# Fitting a minibinder to a phasin

The target is a phasin family protein from Hufsiella arboris, or possibly one domain of it. Its site is largely helical, with a nonpolar stretch formed by target Leu62, Leu63, Met66, Ala70, Met73, Met74, Leu76 and Ala77. Polar side chains border this stretch, and loops around target Thr54 and Glu79 lie at its ends.

Target sequence: MAILNVSDLLNTMLGAAKESAAEKWPVMKDLATLSFKNISQNLVQIELMKLKGTITEEQSKLLIEMQKNAFKMMLLAQETVGLLIVEHTLNAALDAVRAVVNTAVGWTII

The binder has 70 residues and forms two helices joined by a loop.

Starting sequence: DDDDDDDDRAELFAFAKIPFQLTQIITQGFFAYANADDEKITNYLRSEASISDLPLDLAIEFKEERKKRR

Backbone model:
């Protein structure tokens, strides 16, 4: 039975991301929200596929690496947003859900 | 003349949007056709992941070049 929930993951990540981005959050909010919703959906799908035996730990890590780079690329398109704050914001969001995600999936995928 | 700045911004946004959309297409294709035992699919993912930071490197260089002009 899958444990992860898209809305719970998204809301937890957004709370941490807002705090980390500080005064840049208003500029980053819309794209970060879209991207974190996508990441949350991907994490739920990975849990479901793991339960079905249709995905491996390596495949899961590779997909997450690609999604992290996609996040950075999209947020960096904003002229006033540099790589450092984008990375800190992404890492804060992932840190906030790391334990629940990795426990639910049974692999260290974030 | 301000059109040059608009062109650069549109170019950076288009440059970021395309790799983002391609990443989502690849990910959704994998979810639809995944087979945990398929080494060819895993090798494809390894290759795509290994180059997934190339558009990011290029975007950083584009932004640095823009700073030099300003």
């Amino acid at each position: 039975m899958a444990i992860l929930n898209v809305s719970d993951l998204l809301n937890t990540m957004l709370g941490a991301a807002k705090e980390s981005a500080a005064e840049k959050w208003p500029v980053m909010k819309d794209l970060a929200t879209l991207s974190f919703k996508n990441i949350s959906q991907n994490l739920v799908q990975i849990e479901l596929m793991k339960l079905k035996g249709t995905i491996t730990e390596e495949q899961s890590k590779l997909l997450i690496e690609m999604q992290k780079n996609a996040f950075k690329m999209m947020l960096l398109a904003q002229e006033t947003v540099g790589l450092l704050i984008v990375e800190h914001t992404l890492n804060a969001a992932l840190d906030a859900v790391r334990a629940v995600v990795n426990t639910a999936v049974g692999w260290t995928i974030i | 003349d301000d059109d040059d700045d608009d062109d650069d911004r549109a170019e950076l946004f288009a440059f970021a949007k395309i790799p983002f959309q391609l990443t989502q297409i690849i990910t959704q294709g994998f979810f639809a056709y995944a087979n945990a035992d398929d080494e060819k699919i895993t090798n494809y993912l390894r290759s795509e992941a290994s180059i997934s930071d190339l558009p990011l490197d290029l975007a950083i260089e584009f932004k640095e070049e823009r700073k030099k002009r300003r």

Nothing here rests on measurement: every structure and outcome is a prediction. Each step mutates the parent, meaning the best design so far, and is compared with it. Residues belong to the binder unless marked as the target's.

## The helices along target Met66 to Glu79

What happens when the second helix takes p.Ser52Asp and p.Lys63Pro? Predicted binding is greatly reduced, and the variant cannot be placed reliably on the target. In the parent, which stays, Ser52 touches target Met66 and hydrogen-bonds to target Asn69, while Lys63 bonds to the backbone of target Leu76, Gln78 and Val81. Proline cannot donate those bonds and disrupts helices, making it a plausible cause, though the aspartate may contribute.

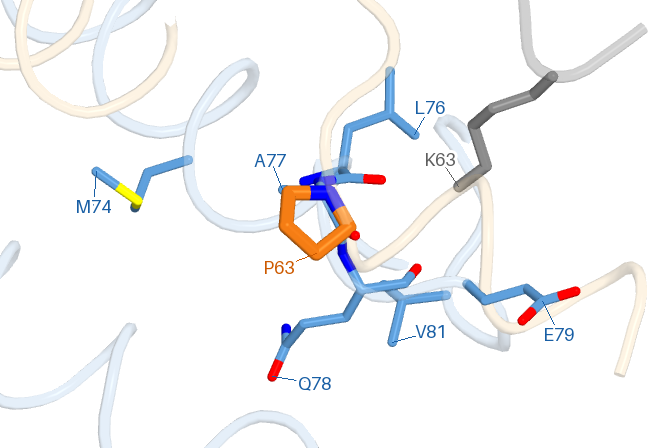
The p.Lys63Pro variant is laid onto the parent's pose near target Leu76, Gln78 and Val81, with the old side chain gray, the new one orange and target residues blue. Each close-up shows one of several predicted models, with close polar atoms joined by dashes; only those that persist from model to model count as bonds in the text.

How do p.Arg9Phe and p.Phe20Tyr fare in the first helix? Predicted binding is improved, and both are carried forward. Position 9 trades a salt bridge with target Glu79 for packing against target Gln78 and Glu79, while Tyr20 still rests on target Ala70 and Met74. Ala16 gains target Met74, Ile60 gains target Leu83, and Arg66 loses its own bridge to target Glu79. Added packing may outweigh the lost charge pairs, but neither mutation can be credited alone.

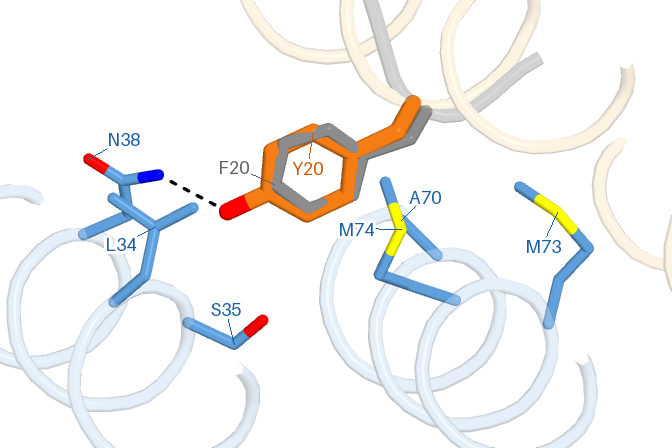
The p.Phe20Tyr mutation is shown among target Ser35, Asn38, Ala70 and Met74.

What about p.Leu12Ile and p.Ile26Thr in the same helix? They leave predicted binding sharply reduced and are dropped. Position 12 still meets target Ala77 and position 26 target Met66, while Ala16 loses target Met74. So small a shift explains little, although threonine's hydroxyl may suit a methionine neighbor poorly.

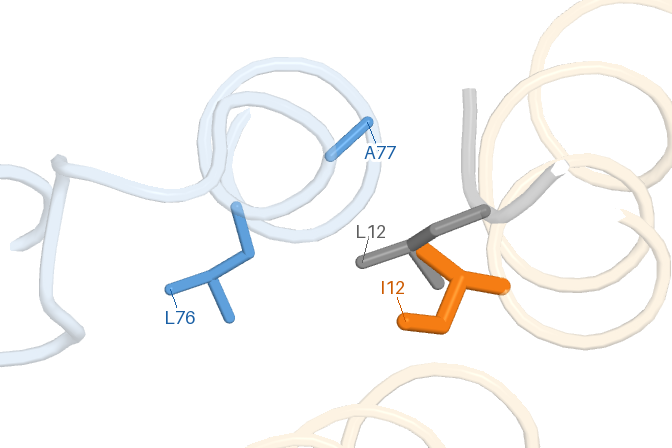
The p.Leu12Ile mutation appears beside target Leu76 and Ala77.

What does p.Ala59Ile do in the second helix? It gives improved predicted binding and a new parent. Alanine only grazes target Leu76, whereas isoleucine lies against both target Met73 and Leu76, probably filling spare nonpolar space. Meanwhile, Lys17 picks up target Met74 as Ala16 releases it.

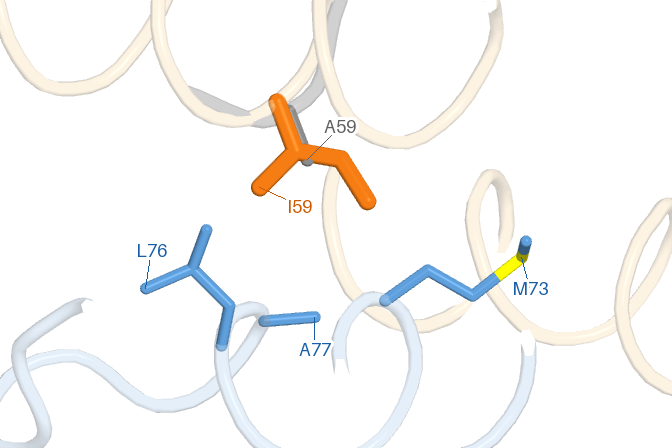
Target Met73, Leu76 and Ala77 are drawn around p.Ala59Ile.

## The rim and the connecting loop

Suppose the first helix takes p.Asp6Lys and the second p.Asp53Glu: what follows? Predicted binding is essentially unchanged, so the parent stands. Lys6 removes a negative charge near target Glu79 but finds no lasting partner. Position 53, which only brushed target Asn69, now puts its negative charge near target Glu65, and Ser52 loses target Met66. One repulsion may simply replace another.

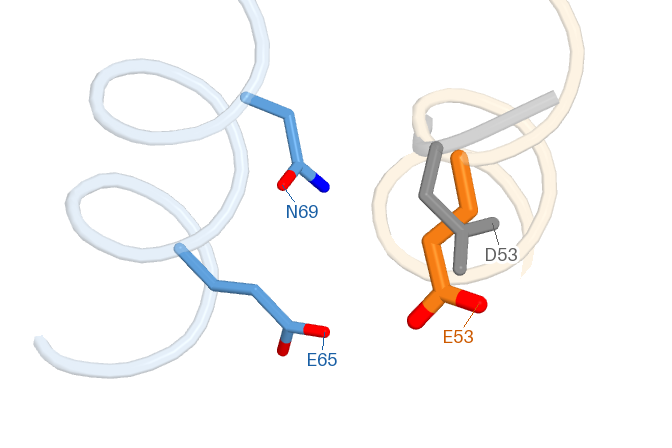
The p.Asp53Glu mutation is shown with target Glu65 and Asn69.

Does p.Phe13Leu in the first helix make a difference? It leaves predicted binding about the same and is not kept. The ring contacts target Leu31 and Met74, while leucine meets target Ala77, so one nonpolar contact seems able to stand in for another.

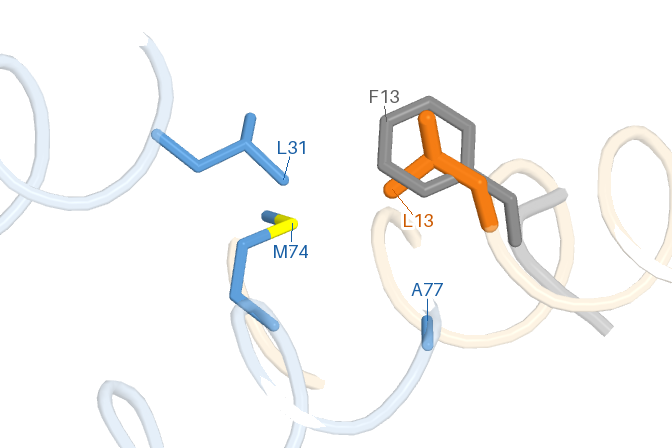
The p.Phe13Leu mutation appears with target Leu31, Met74 and Ala77.

What comes of p.Ala36Lys in the connecting loop? Predicted binding hardly moves, and alanine stays. Both residues merely skim target Thr54 and Gln59, so the added length and charge apparently find nothing to engage.

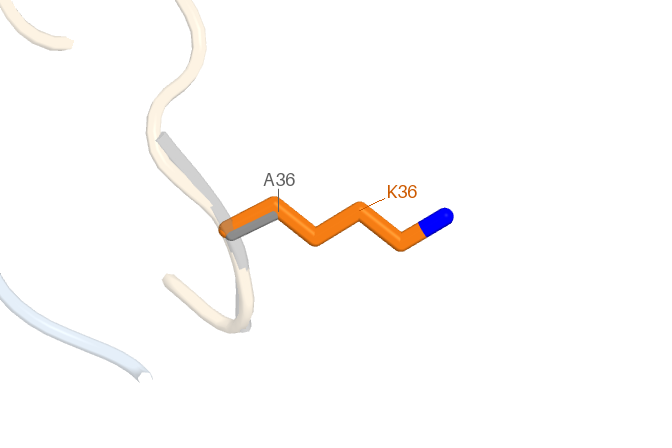
The p.Ala36Lys mutation is shown with no target residue near enough to draw.

And p.Phe9Tyr, early in the first helix? With predicted binding effectively unchanged, the parent keeps phenylalanine. Either ring lies against target Gln78 and Glu79, and the hydroxyl gains no hydrogen bond to the target.

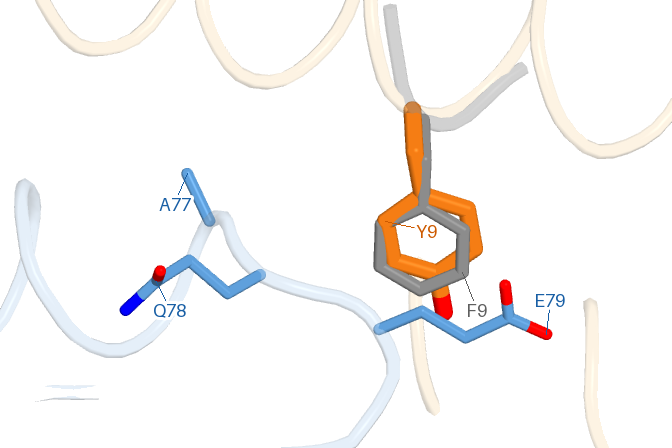
Target Ala77, Gln78 and Glu79 are drawn beside p.Phe9Tyr.

## Around target Leu62 and Leu63

How does the second helix respond to p.Ile41Leu and p.Glu48Ser? Predicted binding is reduced, and neither is kept. Position 41 loses a faint contact with target Gln59, while serine, like glutamate, touches target Met66. The shorter side chain may cover that methionine less well, but the two effects cannot be separated.

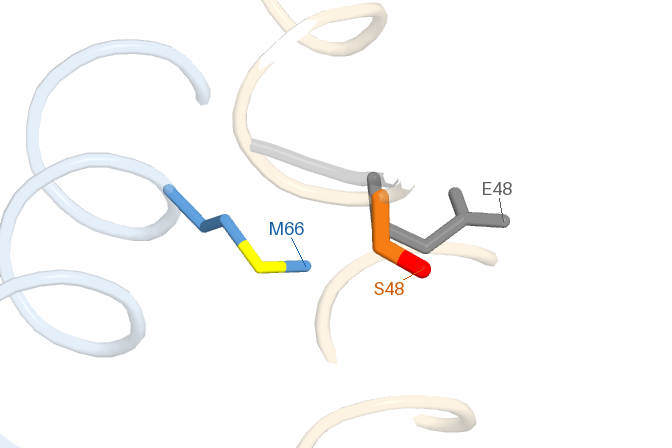
The p.Glu48Ser mutation is shown next to target Met66.

What follows from p.Arg46Leu in that helix? Predicted binding is strongly reduced, so arginine remains. Leucine reaches target Gln59 and Leu62 but gives up the salt bridge to target Glu58, and neighboring Leu45 loses target Gln59, Leu62 and Leu63. The charge pair probably helps position this whole stretch of helix.

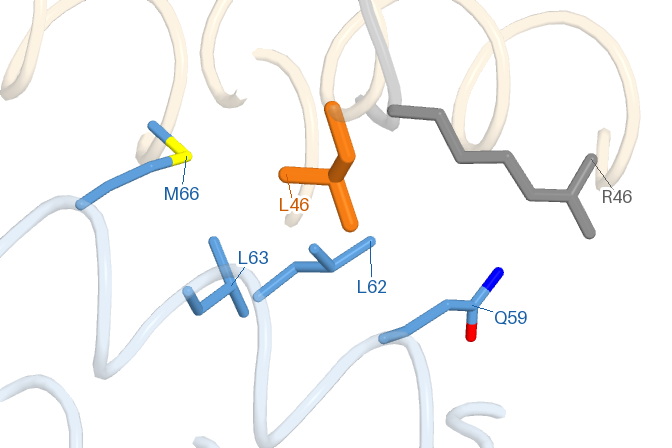
The p.Arg46Leu mutation appears near target Gln59, Leu62 and Leu63, with the parent laid onto the new pose.

What is the effect of p.Phe31Tyr, late in the first helix? Predicted binding stays roughly level, and the parent is retained. Both rings contact target Asn42, Gln45, Met49 and Leu63. Tyrosine adds a hydrogen bond to target Asn42 but loses target Ile46, apparently an even trade.

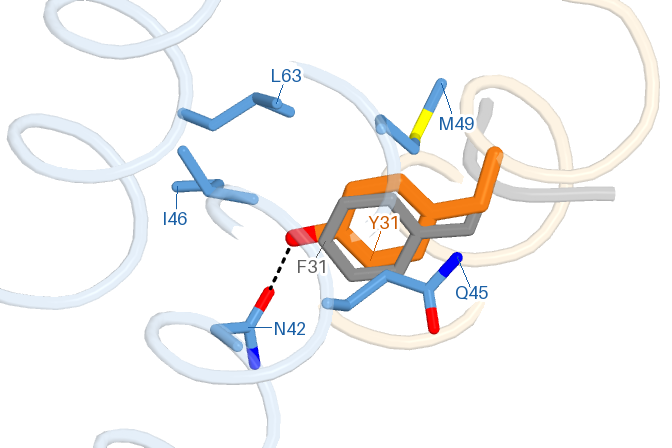
The p.Phe31Tyr mutation is shown among target Asn42, Gln45, Ile46, Met49 and Leu63.

## The central methionines and outlying positions

What happens with p.Asp1Asn at the binder's tip and p.Leu54Glu in the second helix? The pair is discarded, with predicted binding greatly reduced. Neither position holds a steady target contact before or after, yet Lys17 loses target Met74 and Ser52 loses target Met66. The effect may be indirect, and the contacts do not reveal its cause.

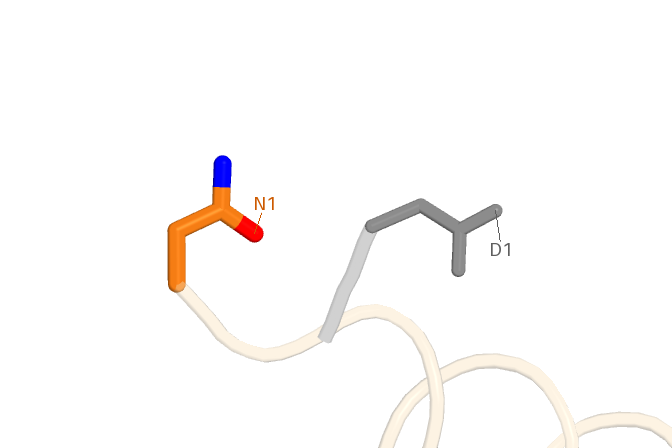
The p.Asp1Asn mutation is shown with the parent laid onto the new pose and no target residue close enough to draw.

How do p.Ala49Lys and p.Leu56Phe fare in the second helix? Predicted binding is sharply reduced, and both are dropped. Lys49 keeps target Leu62 and Met66 and adds target Glu65, while Phe56 meets target Lys72 and Met73 as leucine does. Asp53 also gains a hydrogen bond to target Asn69. These gains do not explain the loss, though the bulkier side chains may fit awkwardly.

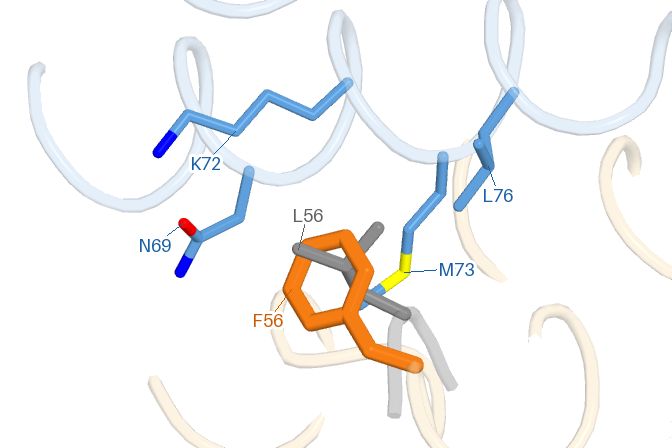
The p.Leu56Phe mutation appears among target Asn69, Lys72, Met73 and Leu76.

What about p.Asp5Ile and p.Thr23Ile in the first helix? Predicted binding is much the same, so neither is adopted. Position 5, previously free, grazes target Glu79, and position 23 adds target Met73 to target Met66 and Ala70. Asp53 and Leu56 pick up target Asn69, but Asp53 also nears the like-charged target Glu65, and Ser52 loses target Met66. Gains and costs may cancel.

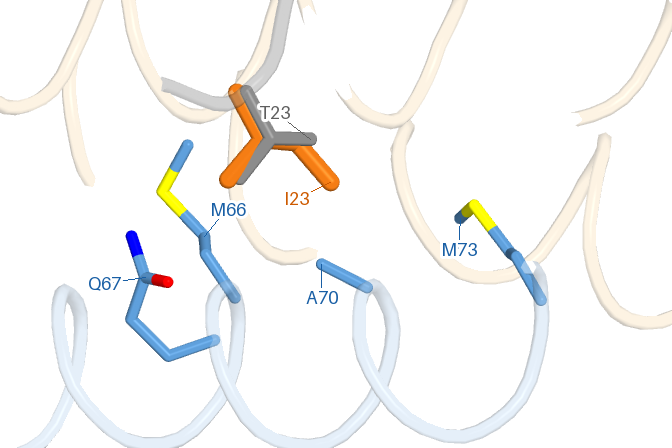
Target Met66, Gln67, Ala70 and Met73 are drawn around p.Thr23Ile.

What if p.Thr27Ile in the first helix accompanies p.Leu56Phe? Predicted binding is heavily reduced, leaving the parent in place. Position 27 keeps target Leu63 and exchanges its hydrogen bond to target Gln67 for packing against target Met66 and Gln67. Phe56 adds target Leu76 and Leu83, and Tyr20 reaches target Ser35. A wider spread of contacts evidently need not mean a better fit.

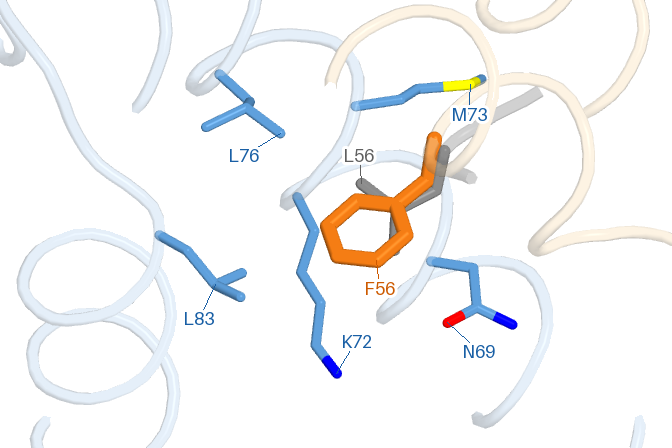
The p.Leu56Phe mutation is shown with target Lys72, Met73, Leu76 and Leu83.

And the adjacent pair p.Glu48Ser and p.Ala49Lys? Here predicted binding is reduced, and the pair is set aside. Both positions keep their partners, with Lys49 adding target Glu65. Asp53 and Leu56 gain target Asn69, while Ser52 loses target Met66, suggesting disturbed packing around that methionine.

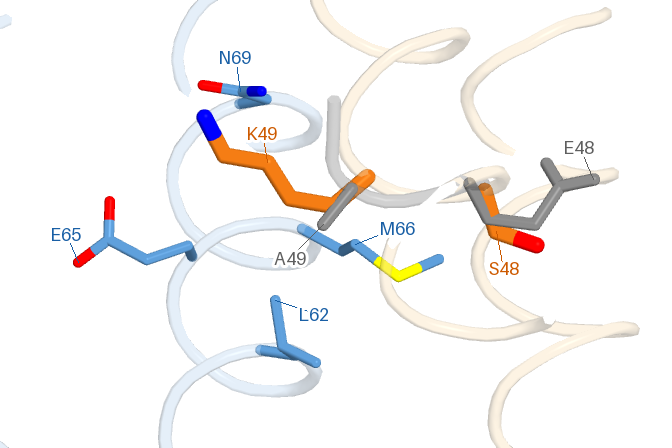
The p.Glu48Ser and p.Ala49Lys mutations appear beside target Leu62, Glu65, Met66 and Asn69.

What does p.Thr27Ile do together with p.Ala36Gly in the loop? Predicted binding is improved, and both enter the parent. Ile27 again swaps its hydrogen bond for packing, lying against target Leu63, Met66 and Gln67. Where alanine made only glancing contact, the Gly36 backbone hydrogen-bonds to target Gln59 and to the backbone of target Thr54, perhaps because glycine lets the loop bend closer. Tyr20 and Gln24 also settle against target Ser35 and Asn38, respectively. Neither mutation is tested alone, so the credit goes to the pair.

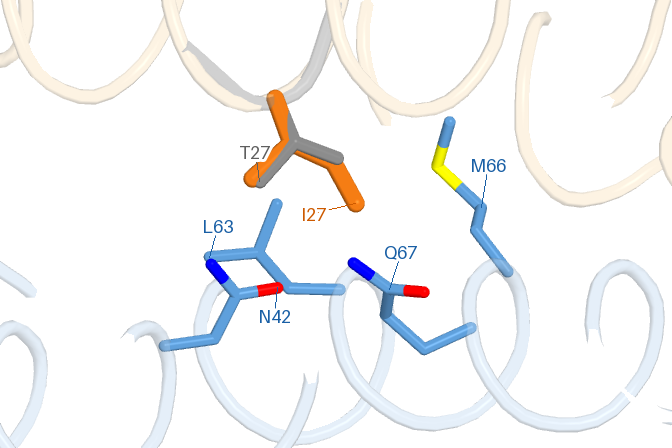
The p.Thr27Ile mutation is shown among target Asn42, Leu63, Met66 and Gln67.

How does p.Ala49Lys behave by itself? Predicted binding is reduced, so alanine stays. Lysine again adds target Glu65, and new contacts elsewhere include a hydrogen bond from Gln28 to target Asn42. However, Gln24 loses its bond to target Gln67, and both Ile27 and Ser52 lose target Met66. The long side chain probably crowds this spot.

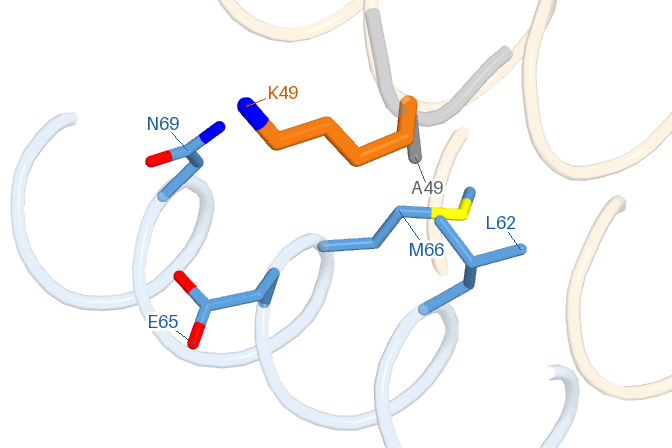
Target Leu62, Glu65, Met66 and Asn69 are drawn around p.Ala49Lys.

What results from pairing p.Phe15Leu in the first helix with p.Leu56Phe? Predicted binding is greatly reduced, and neither is kept. Position 15 has no stable partner either way, while Phe56 adds target Asn69 to target Lys72 and Met73. Among other shifts, Lys17 loses target Met74 and Gln24 stops packing against target Asn38. Every pair containing Phe56 suffers a large loss, which implicates the ring without isolating it.

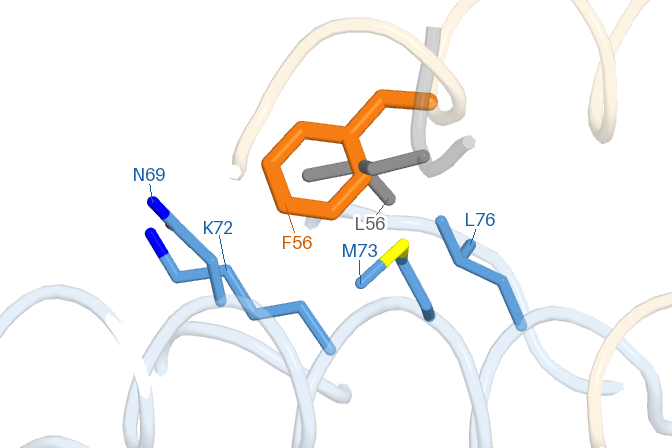
The p.Leu56Phe mutation is shown beside target Asn69, Lys72, Met73 and Leu76.

## The whole interface

The best design carries p.Arg9Phe, p.Phe20Tyr, p.Thr27Ile, p.Ala36Gly and p.Ala59Ile. Its predicted binding is greatly improved over the start, and its interface is modelled with confidence.

Final sequence: DDDDDDDDFAELFAFAKIPYQLTQIIIQGFFAYANGDDEKITNYLRSEASISDLPLDLIIEFKEERKKRR

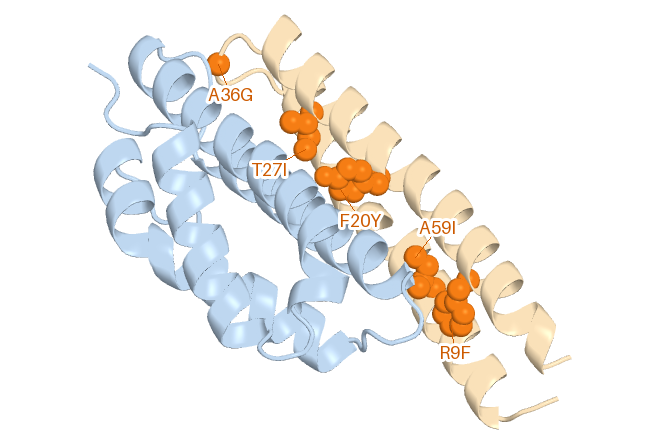
The whole complex shows the target in pale blue, the binder in pale orange and side chains that differ from the start as orange spheres.

What, then, does this target want? The predictions favor nonpolar cover for its helical face: Ile27, Phe30, Phe31 and Leu45 around target Leu63, Ile26 on target Met66, and Leu56 and Ile59 on target Met73. Only Ile59 shows a benefit in isolation. Rings at 9 and 20 belong to the favored design, where Tyr20 also hydrogen-bonds to target Asn38. Tyrosine is tolerated at 9 and 31, as is leucine at 13.

At the ends of the site, the predictions favor polar anchors: Arg46 paired with target Glu58, probably Lys63 on the target's backbone, and, in combination with Ile27, a glycine at 36 whose backbone meets the target's loop.

They argue against leucine at 46 and against lysine in place of the small Ala49. From paired mutations only, they also caution against phenylalanine at 56, proline at 63, threonine at 26, serine at 48 and glutamate at 54. Added bulk appears favored where there is space to fill, and extra contacts alone are a poor guide to predicted binding.